The target was the N-terminal MTTase domain of RimO, the ribosomal protein uS12 methylthiotransferase of Nitratidesulfovibrio vulgaris. Its site consisted mainly of helices and adjoining loops, with hydrophobic side chains lying among charged, mostly acidic ones.

Target sequence: ISVYSISLGCPKNRVDTEHLLGSLGVAVQPVEHLSRADVVLINTCGFILPAVEESVRTIVETIDDLSGLRKRPLLAVAGCLVGRYGAKELASELPEVDVWLPNQDITAWPAMLAHALK

Starting antibody Fv: VH: QVQLVQSGAEVKKPGASVKVSCKASGYTFRRYKIHWVRQAPGQGLEWMGLIYPSSRKTKYNEKFRGKATMTSDTSASTAYMELSSLRSDDTAVYYCARSAVYIPKLDYWGQGTTVTVSS VL: DIVMTQSPSTLSASVGDRVTITCKASQDIETWFAWYQQKPGKAPKLLISDATSLESGVPSRFSGSGSGTEFTLTISSLQPDDFATYFCQQVDSLTPTFGQGTKLEIK

Folding the sequences together gives this model.
Amino acid sequence: ISVYSISLGCPKNRVDTEHLLGSLGVAVQPVEHLSRADVVLINTCGFILPAVEESVRTIVETIDDLSGLRKRPLLAVAGCLVGRYGAKELASELPEVDVWLPNQDITAWPAMLAHALK
Amino acid sequence: QVQLVQSGAEVKKPGASVKVSCKASGYTFRRYKIHWVRQAPGQGLEWMGLIYPSSRKTKYNEKFRGKATMTSDTSASTAYMELSSLRSDDTAVYYCARSAVYIPKLDYWGQGTTVTVSS
Amino acid sequence: DIVMTQSPSTLSASVGDRVTITCKASQDIETWFAWYQQKPGKAPKLLISDATSLESGVPSRFSGSGSGTEFTLTISSLQPDDFATYFCQQVDSLTPTFGQGTKLEIK
Repeated sequence: ISVYSISLGCPKNRVDTEHLLGSLGVAVQPVEHLSRADVVLINTCGFILPAVEESVRTIVETIDDLSGLRKRPLLAVAGCLVGRYGAKELASELPEVDVWLPNQDITAWPAMLAHALK
Repeated sequence: QVQLVQSGAEVKKPGASVKVSCKASGYTFRRYKIHWVRQAPGQGLEWMGLIYPSSRKTKYNEKFRGKATMTSDTSASTAYMELSSLRSDDTAVYYCARSAVYIPKLDYWGQGTTVTVSS
Repeated sequence: DIVMTQSPSTLSASVGDRVTITCKASQDIETWFAWYQQKPGKAPKLLISDATSLESGVPSRFSGSGSGTEFTLTISSLQPDDFATYFCQQVDSLTPTFGQGTKLEIK
């Protein structure tokens, strides 16, 4: 599974991204280009307003970048933004995001991604 | 440079309808919400609702449900608000304003459209 | 719904005065808060975001403070150009809620 990741905001998000990638084990191949990814993961911040603004802008820009690809990667969004608003409210406005990964239990993220990929 | 330009003032009789336009420039129109805000003479700001042009989804303040209809034309980078069954208490200035998704901070505003309803 | 309550409703002051406008939120909204300035006959203008951050072009005599439930807009030395109505807004929820406004009248 080829993963392109973006970690925003705070050092905790970077640590959470590293934990997710480690939990997926040897099946994960990080890639440096969106076009080569099976999954695009954006790990967001939702603690302070400027960080949420950056997170939203990054998500929207990534959605637009992905819309031009023939093989569109799965777009996963995780982190503090998801914990702040909840996946249901987020999905109502940006349905282009394939899976929203809540902050509550990072250990559930690999199973949620595997389910979305099938 | 972000800009929102609204249609001109309207004078209407009770029972008529009016459609106000809000033309956007200087940004990717479909990716920002357009809100409509009413200000009756001498009064504060009253949020009426919004449209997200990317999905064409709307959300209305319950007070204006059935009174206001919000639409958009992405090819023209323009949002519209139609007010139906006008009454004299619909006399107000109507503003459009922009926000990002999720964050209702209104960073750019149109100049306002005065709608006057008189018999 | 998050209710925003401004005080005072009207404030009269002289050029050079230090003036303070207060806005209270009905629940903790952290710094998820904005101030707008509306001059007579004009559209509102975003003045301060994130409770304390001045928007580009806003004179340094304006400052915002507060977090949680109580927020303050201060003008350190009032100028004639500051005659306006000021609105607060919460940006914590998905839809805007405004305070009722504070009209600043210059003597």

All structures and binding effects described here were computed, and none was measured. Residues were numbered sequentially along each chain.

In the starting design, the first running best, heavy-chain Tyr102 and Ile103 and light-chain Trp32 covered hydrophobic parts of the site. Heavy-chain Arg30, Arg31, Lys33 and Lys105 formed salt bridges with target carboxylates.

## Mutant 1: light-chain 32 and 50

Carrying light-chain p.Trp32Met and p.Asp50Trp, this mutant scored far below the running best. Trp32 had rested against target Ile48, Leu49, Val52 and Arg84, and Asp50 against target Leu49 and Pro50. The mutant could not be placed reliably, so its contacts were unknown. Either losing a broad ring or adding bulk nearby might have been responsible.

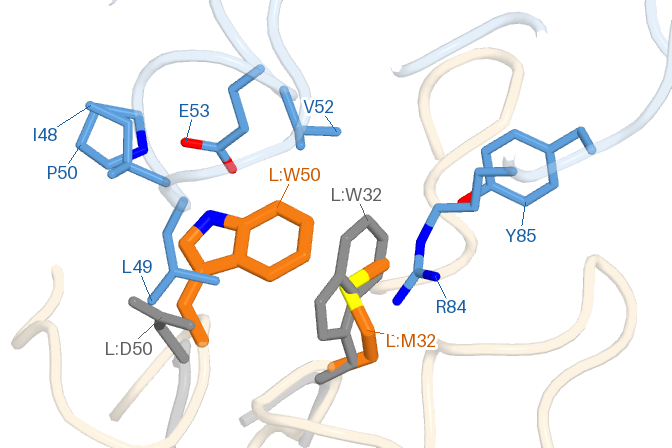
Light-chain p.Trp32Met and p.Asp50Trp, with old side chains in gray, new ones in orange, and target residues including Ile48, Leu49, Pro50 and Arg84 in blue. These views use one predicted model apiece and draw its polar contacts as dashes; the description keeps to bonds found in a majority of the models.

## Mutant 2: heavy-chain 102 and light-chain 50

Heavy-chain p.Tyr102Phe with light-chain p.Asp50Glu scored about level with the running best and was not retained. Tyr102 had lain among target Val56, Tyr85, Leu90, Glu93 and Leu94, hydrogen-bonding to the Leu90 backbone and, through its own backbone, to Glu93. Phenylalanine lost those bonds and the Val56 contact but kept the rest. Light-chain Glu50 preserved the aspartate's contacts, and heavy-chain Val101 reached target Leu94. The largely conserved packing may have sufficed.

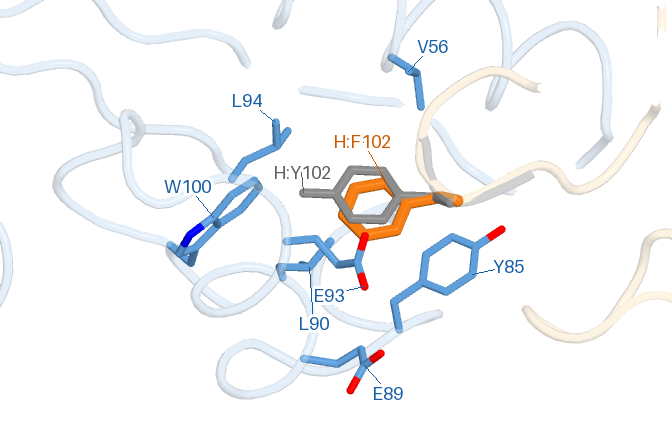
Heavy-chain p.Tyr102Phe among target Val56, Tyr85, Leu90, Glu93 and Leu94.

## Mutant 3: heavy-chain 105 and light-chain 91

The modelled interface deteriorated sharply with heavy-chain p.Lys105Gln and light-chain p.Val91Leu. Lys105 had formed a salt bridge with target Glu53, whereas Val91 had only grazed target Leu49. No dependable binding geometry emerged. Neutral glutamine could not supply the charge pair, and leucine might have crowded its surroundings, but the effects were inseparable.

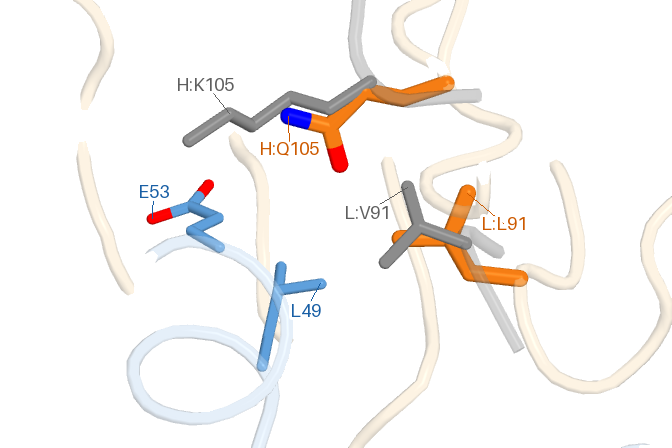
Heavy-chain p.Lys105Gln and light-chain p.Val91Leu with target Leu49 and Glu53.

## Mutant 4: light-chain 91

Light-chain p.Val91Pro alone was expected to reduce affinity greatly. Valine's marginal contact with target Leu49 did not explain so large an effect, and the mutant's placement was uncertain. Proline, which restricts the backbone and lacks an amide hydrogen, may have distorted CDR-L3.

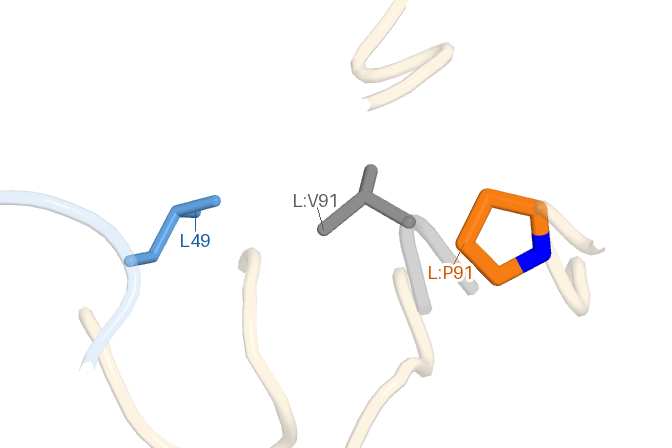
Light-chain p.Val91Pro beside target Leu49.

## Mutant 5: heavy-chain 102 and light-chain 32

Combining heavy-chain p.Tyr102Phe with light-chain p.Trp32Arg left predicted affinity essentially unchanged, and the running best stood. Phe102 lost the tyrosine's hydrogen bonds and its contact with target Tyr85, but reached target Leu81 and Trp100. Arg32 gave up target Ile48, Leu49 and Val52, instead leaning on Phe47 and hydrogen-bonding to its backbone. It remained against target Arg84 despite their like charges. Gains and losses plausibly cancelled.

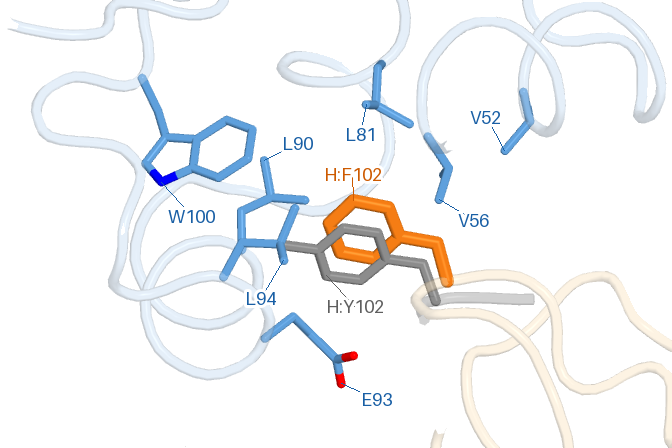
Heavy-chain p.Tyr102Phe amid target Val56, Leu81, Leu90, Leu94 and Trp100.

## Mutant 6: light-chain 32

The single swap light-chain p.Trp32Lys scored far below the running best. No trustworthy model showed what replaced the tryptophan's packing around target Leu49 and Arg84. Positive charge alone was an unlikely cause, since arginine had been tolerated in mutant 5, albeit with a second swap. Tryptophan and arginine both offered a flat, extended group, which lysine perhaps could not imitate.

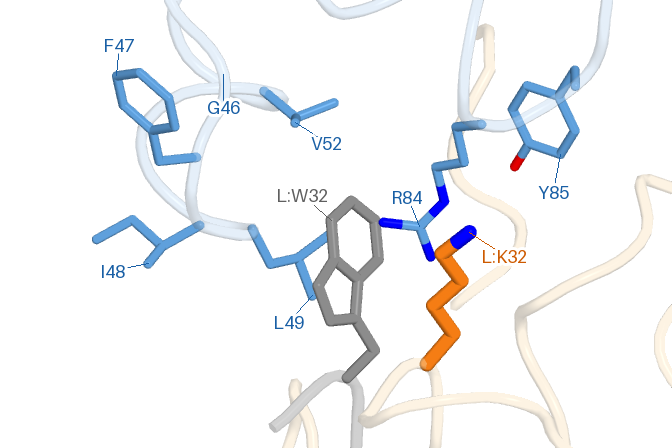
Light-chain p.Trp32Lys near target Phe47, Ile48, Leu49, Val52 and Arg84.

## Mutant 7: heavy-chain 100

With heavy-chain p.Ala100Gln, the modelled interface improved greatly, and this mutant became the running best. Alanine had scarcely reached target Val56. Glutamine lay against target Glu53 and hydrogen-bonded to its backbone. The longer side chain apparently spanned unused space, its amide supplying a partner for an exposed polar group.

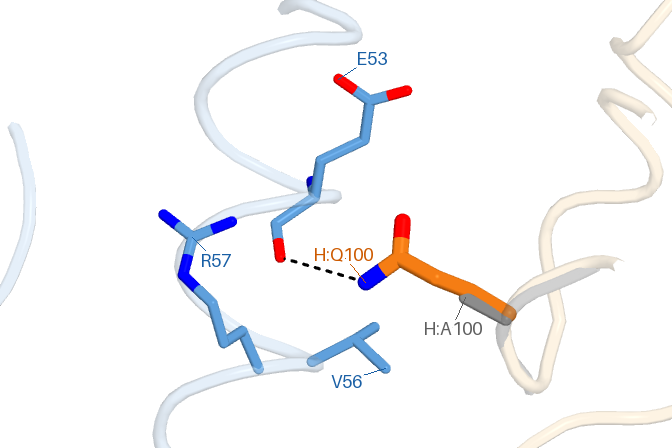
Heavy-chain p.Ala100Gln with target Glu53, Val56 and Arg57.

## Mutant 8: heavy-chain 57 and 105

Heavy-chain p.Lys57Tyr and p.Lys105Arg together were expected to reduce affinity relative to the new running best. Tyr57 exchanged the lysine's hydrogen bond to the target Ser92 backbone for packing against Ser92 and Glu93, while Arg105 kept the salt bridge with target Glu53. Contacts appeared elsewhere, including a hydrogen bond from heavy-chain Ser54 to target Glu96. However, heavy-chain Tyr102 lost its packing against target Tyr85, and light-chain Asp92 lost a backbone hydrogen bond to target Arg84. Neither swap could be blamed from this mutant alone.

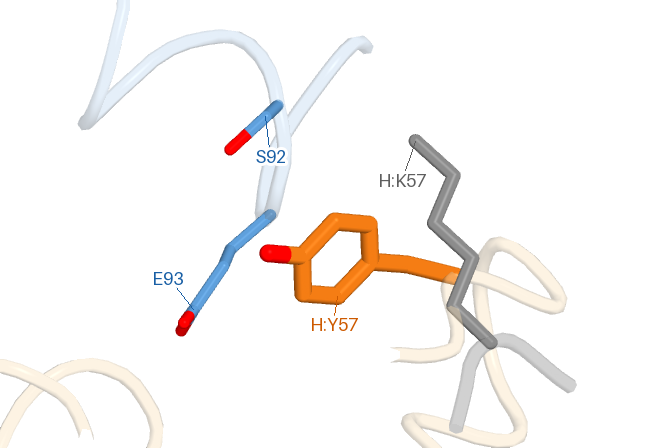
Heavy-chain p.Lys57Tyr beside target Ser92 and Glu93.

## Mutant 9: heavy-chain 105

On its own, heavy-chain p.Lys105Arg also scored below the running best. The salt bridge with target Glu53 survived, but heavy-chain Gln100 lost both its hydrogen bond and its packing there. New contacts, including those of heavy-chain Tyr52 and Val101 with target Leu94, did not appear to compensate. The bulkier arginine probably disturbed the glutamine that shared its partner.

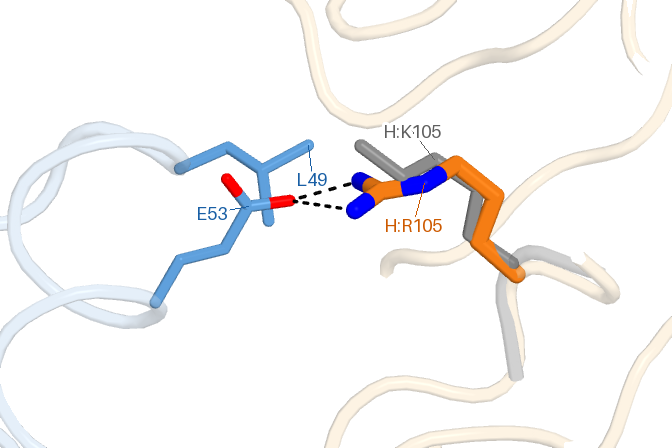
Heavy-chain p.Lys105Arg near target Leu49 and Glu53.

## Mutant 10: heavy-chain 101 and light-chain 92

The pairing of heavy-chain p.Val101Tyr and light-chain p.Asp92Phe was expected to enhance affinity, and both swaps joined the running best. Valine had touched target Glu93, and tyrosine extended to Leu94 as well. Phe92 surrendered the aspartate's salt bridge and backbone hydrogen bond with target Arg84, merely brushing Arg84 and Tyr85. Heavy-chain Arg31 moved a salt bridge from target Glu96 to Glu61 and settled against Glu61 and Asp64. Broader packing may have outweighed the polar losses, although neither swap was tested alone.

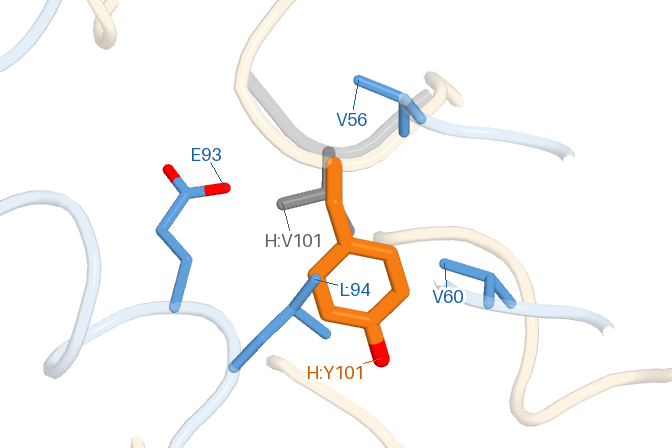
Heavy-chain p.Val101Tyr with target Val56, Val60, Glu93 and Leu94.

## Mutant 11: heavy-chain 30 and 101

After heavy-chain p.Arg30Asp and p.Tyr101Phe, the modelled interface deteriorated severely. Arg30 had paired with target Asp64, and Tyr101 had contacted target Glu93 and Leu94. The new arrangement could not be established with confidence. Placing a carboxylate opposite Asp64 seemed a likelier cause than removing the tyrosine's hydroxyl.

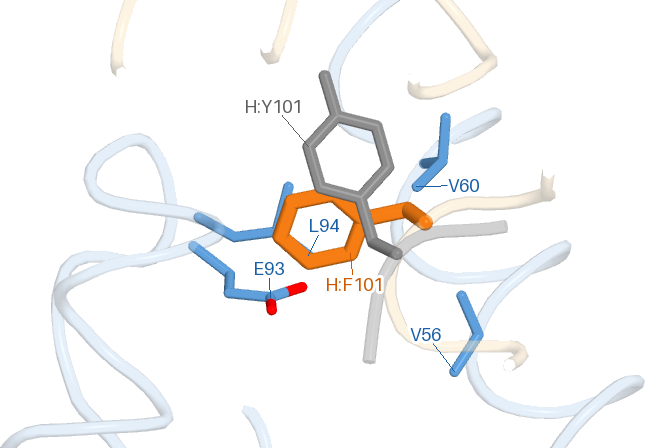
Heavy-chain p.Tyr101Phe, laid onto the earlier design's pose, with target Val56, Val60, Glu93 and Leu94.

## Mutant 12: heavy-chain 54

Heavy-chain p.Ser54Glu scored far below the running best. Serine had hydrogen-bonded to target Glu96, whereas glutamate brought a negative charge close to it. Heavy-chain Arg31 also lost its salt bridge with target Glu61, and heavy-chain Lys33 its packing against target Glu93. Repulsion probably unsettled this part of the interface.

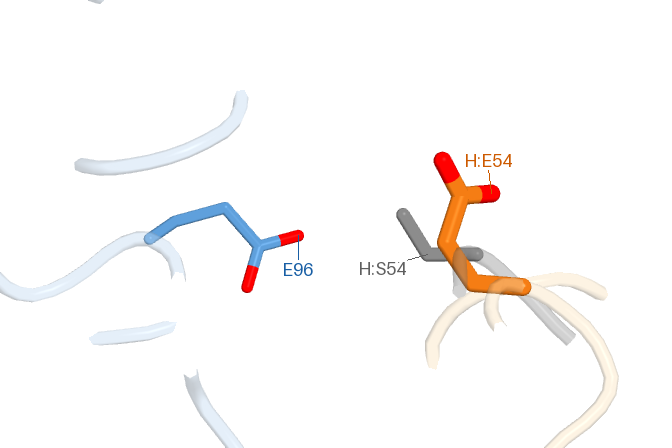
Heavy-chain p.Ser54Glu beside target Glu96.

## Mutant 13: heavy-chain 31 and 101

With heavy-chain p.Arg31His and p.Tyr101Phe, predicted affinity held about steady, and neither swap was kept. His31 maintained packing against target Val60, Glu61 and Asp64, but a hydrogen bond to Asp64 replaced the arginine's salt bridges. Phe101 added target Val60 to the tyrosine's contacts, while heavy-chain Tyr102 lost target Val56. This tolerance of phenylalanine further implicated the charge reversal in mutant 11.

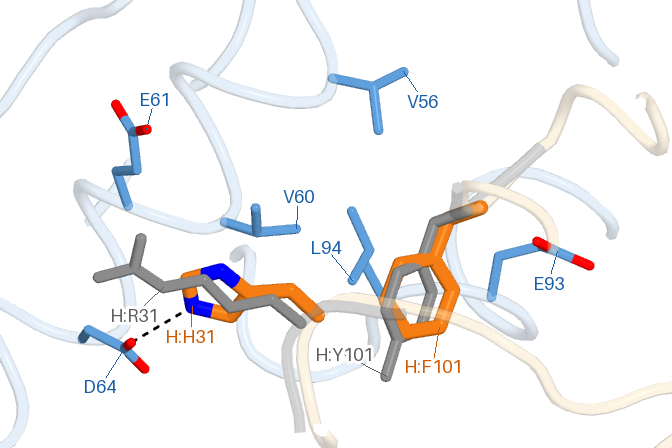
Heavy-chain p.Arg31His and p.Tyr101Phe among target Val60, Glu61, Asp64, Glu93 and Leu94.

## Mutant 14: heavy-chain 52 and 57

The mutant bearing heavy-chain p.Tyr52Arg and p.Lys57Thr scored above the running best and replaced it. Tyr52 had touched and hydrogen-bonded to target Glu93. Arginine formed a salt bridge there, hydrogen-bonded to the target Ser92 backbone and lay against both residues. Thr57, like the lysine by this stage, hardly met Ser92. Heavy-chain Ser55 and Tyr102 gained target Pro95 and Trp100, respectively, and light-chain Leu94 reached target Glu93. Charge complementarity offered a plausible explanation, but the swaps were not separated.

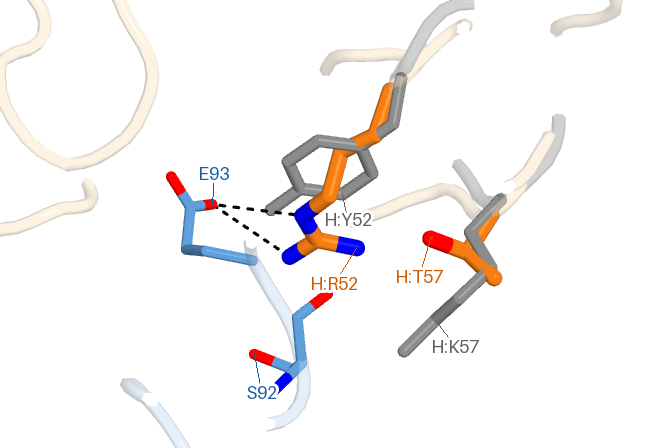
Heavy-chain p.Tyr52Arg and p.Lys57Thr with target Ser92 and Glu93.

## The resulting design and the site's preferences

Mutant 14 was the best overall, scoring far above the start with a confidently predicted interface. It carried heavy-chain p.Tyr52Arg, p.Lys57Thr, p.Ala100Gln and p.Val101Tyr, plus light-chain p.Asp92Phe.

Final sequence: VH: QVQLVQSGAEVKKPGASVKVSCKASGYTFRRYKIHWVRQAPGQGLEWMGLIRPSSRTTKYNEKFRGKATMTSDTSASTAYMELSSLRSDDTAVYYCARSQYYIPKLDYWGQGTTVTVSS VL: DIVMTQSPSTLSASVGDRVTITCKASQDIETWFAWYQQKPGKAPKLLISDATSLESGVPSRFSGSGSGTEFTLTISSLQPDDFATYFCQQVFSLTPTFGQGTKLEIK

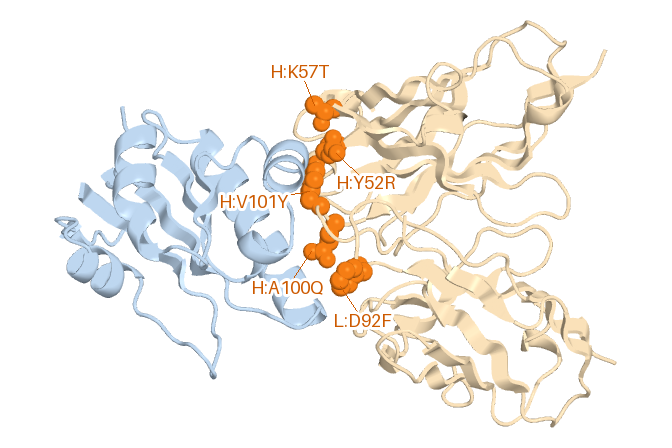
The whole final complex, with the target in pale blue, the binder in pale orange and side chains differing from the start as orange spheres.

The predictions favored hydrophobic packing combined with partners for the target's acids. Aromatic rings at heavy-chain 101 and 102 covered the region around target Leu94, while heavy-chain Ile103 and light-chain Trp32 covered target Leu49 and Val52. Target Glu53 was best served by heavy-chain Gln100, the only gain traced to a single swap, alongside lysine rather than arginine at heavy-chain 105. Heavy-chain Arg30 and Arg31 matched target Asp64, and heavy-chain Lys33 and Arg52 matched target Glu93. Within paired swaps, phenylalanine at heavy-chain 101 or 102, histidine at heavy-chain 31 and arginine at light-chain 32 were tolerated.

The predictions disfavored lysine at light-chain 32, proline at light-chain 91, and acidic side chains facing target carboxylates, clearly at heavy-chain 54 and probably at heavy-chain 30.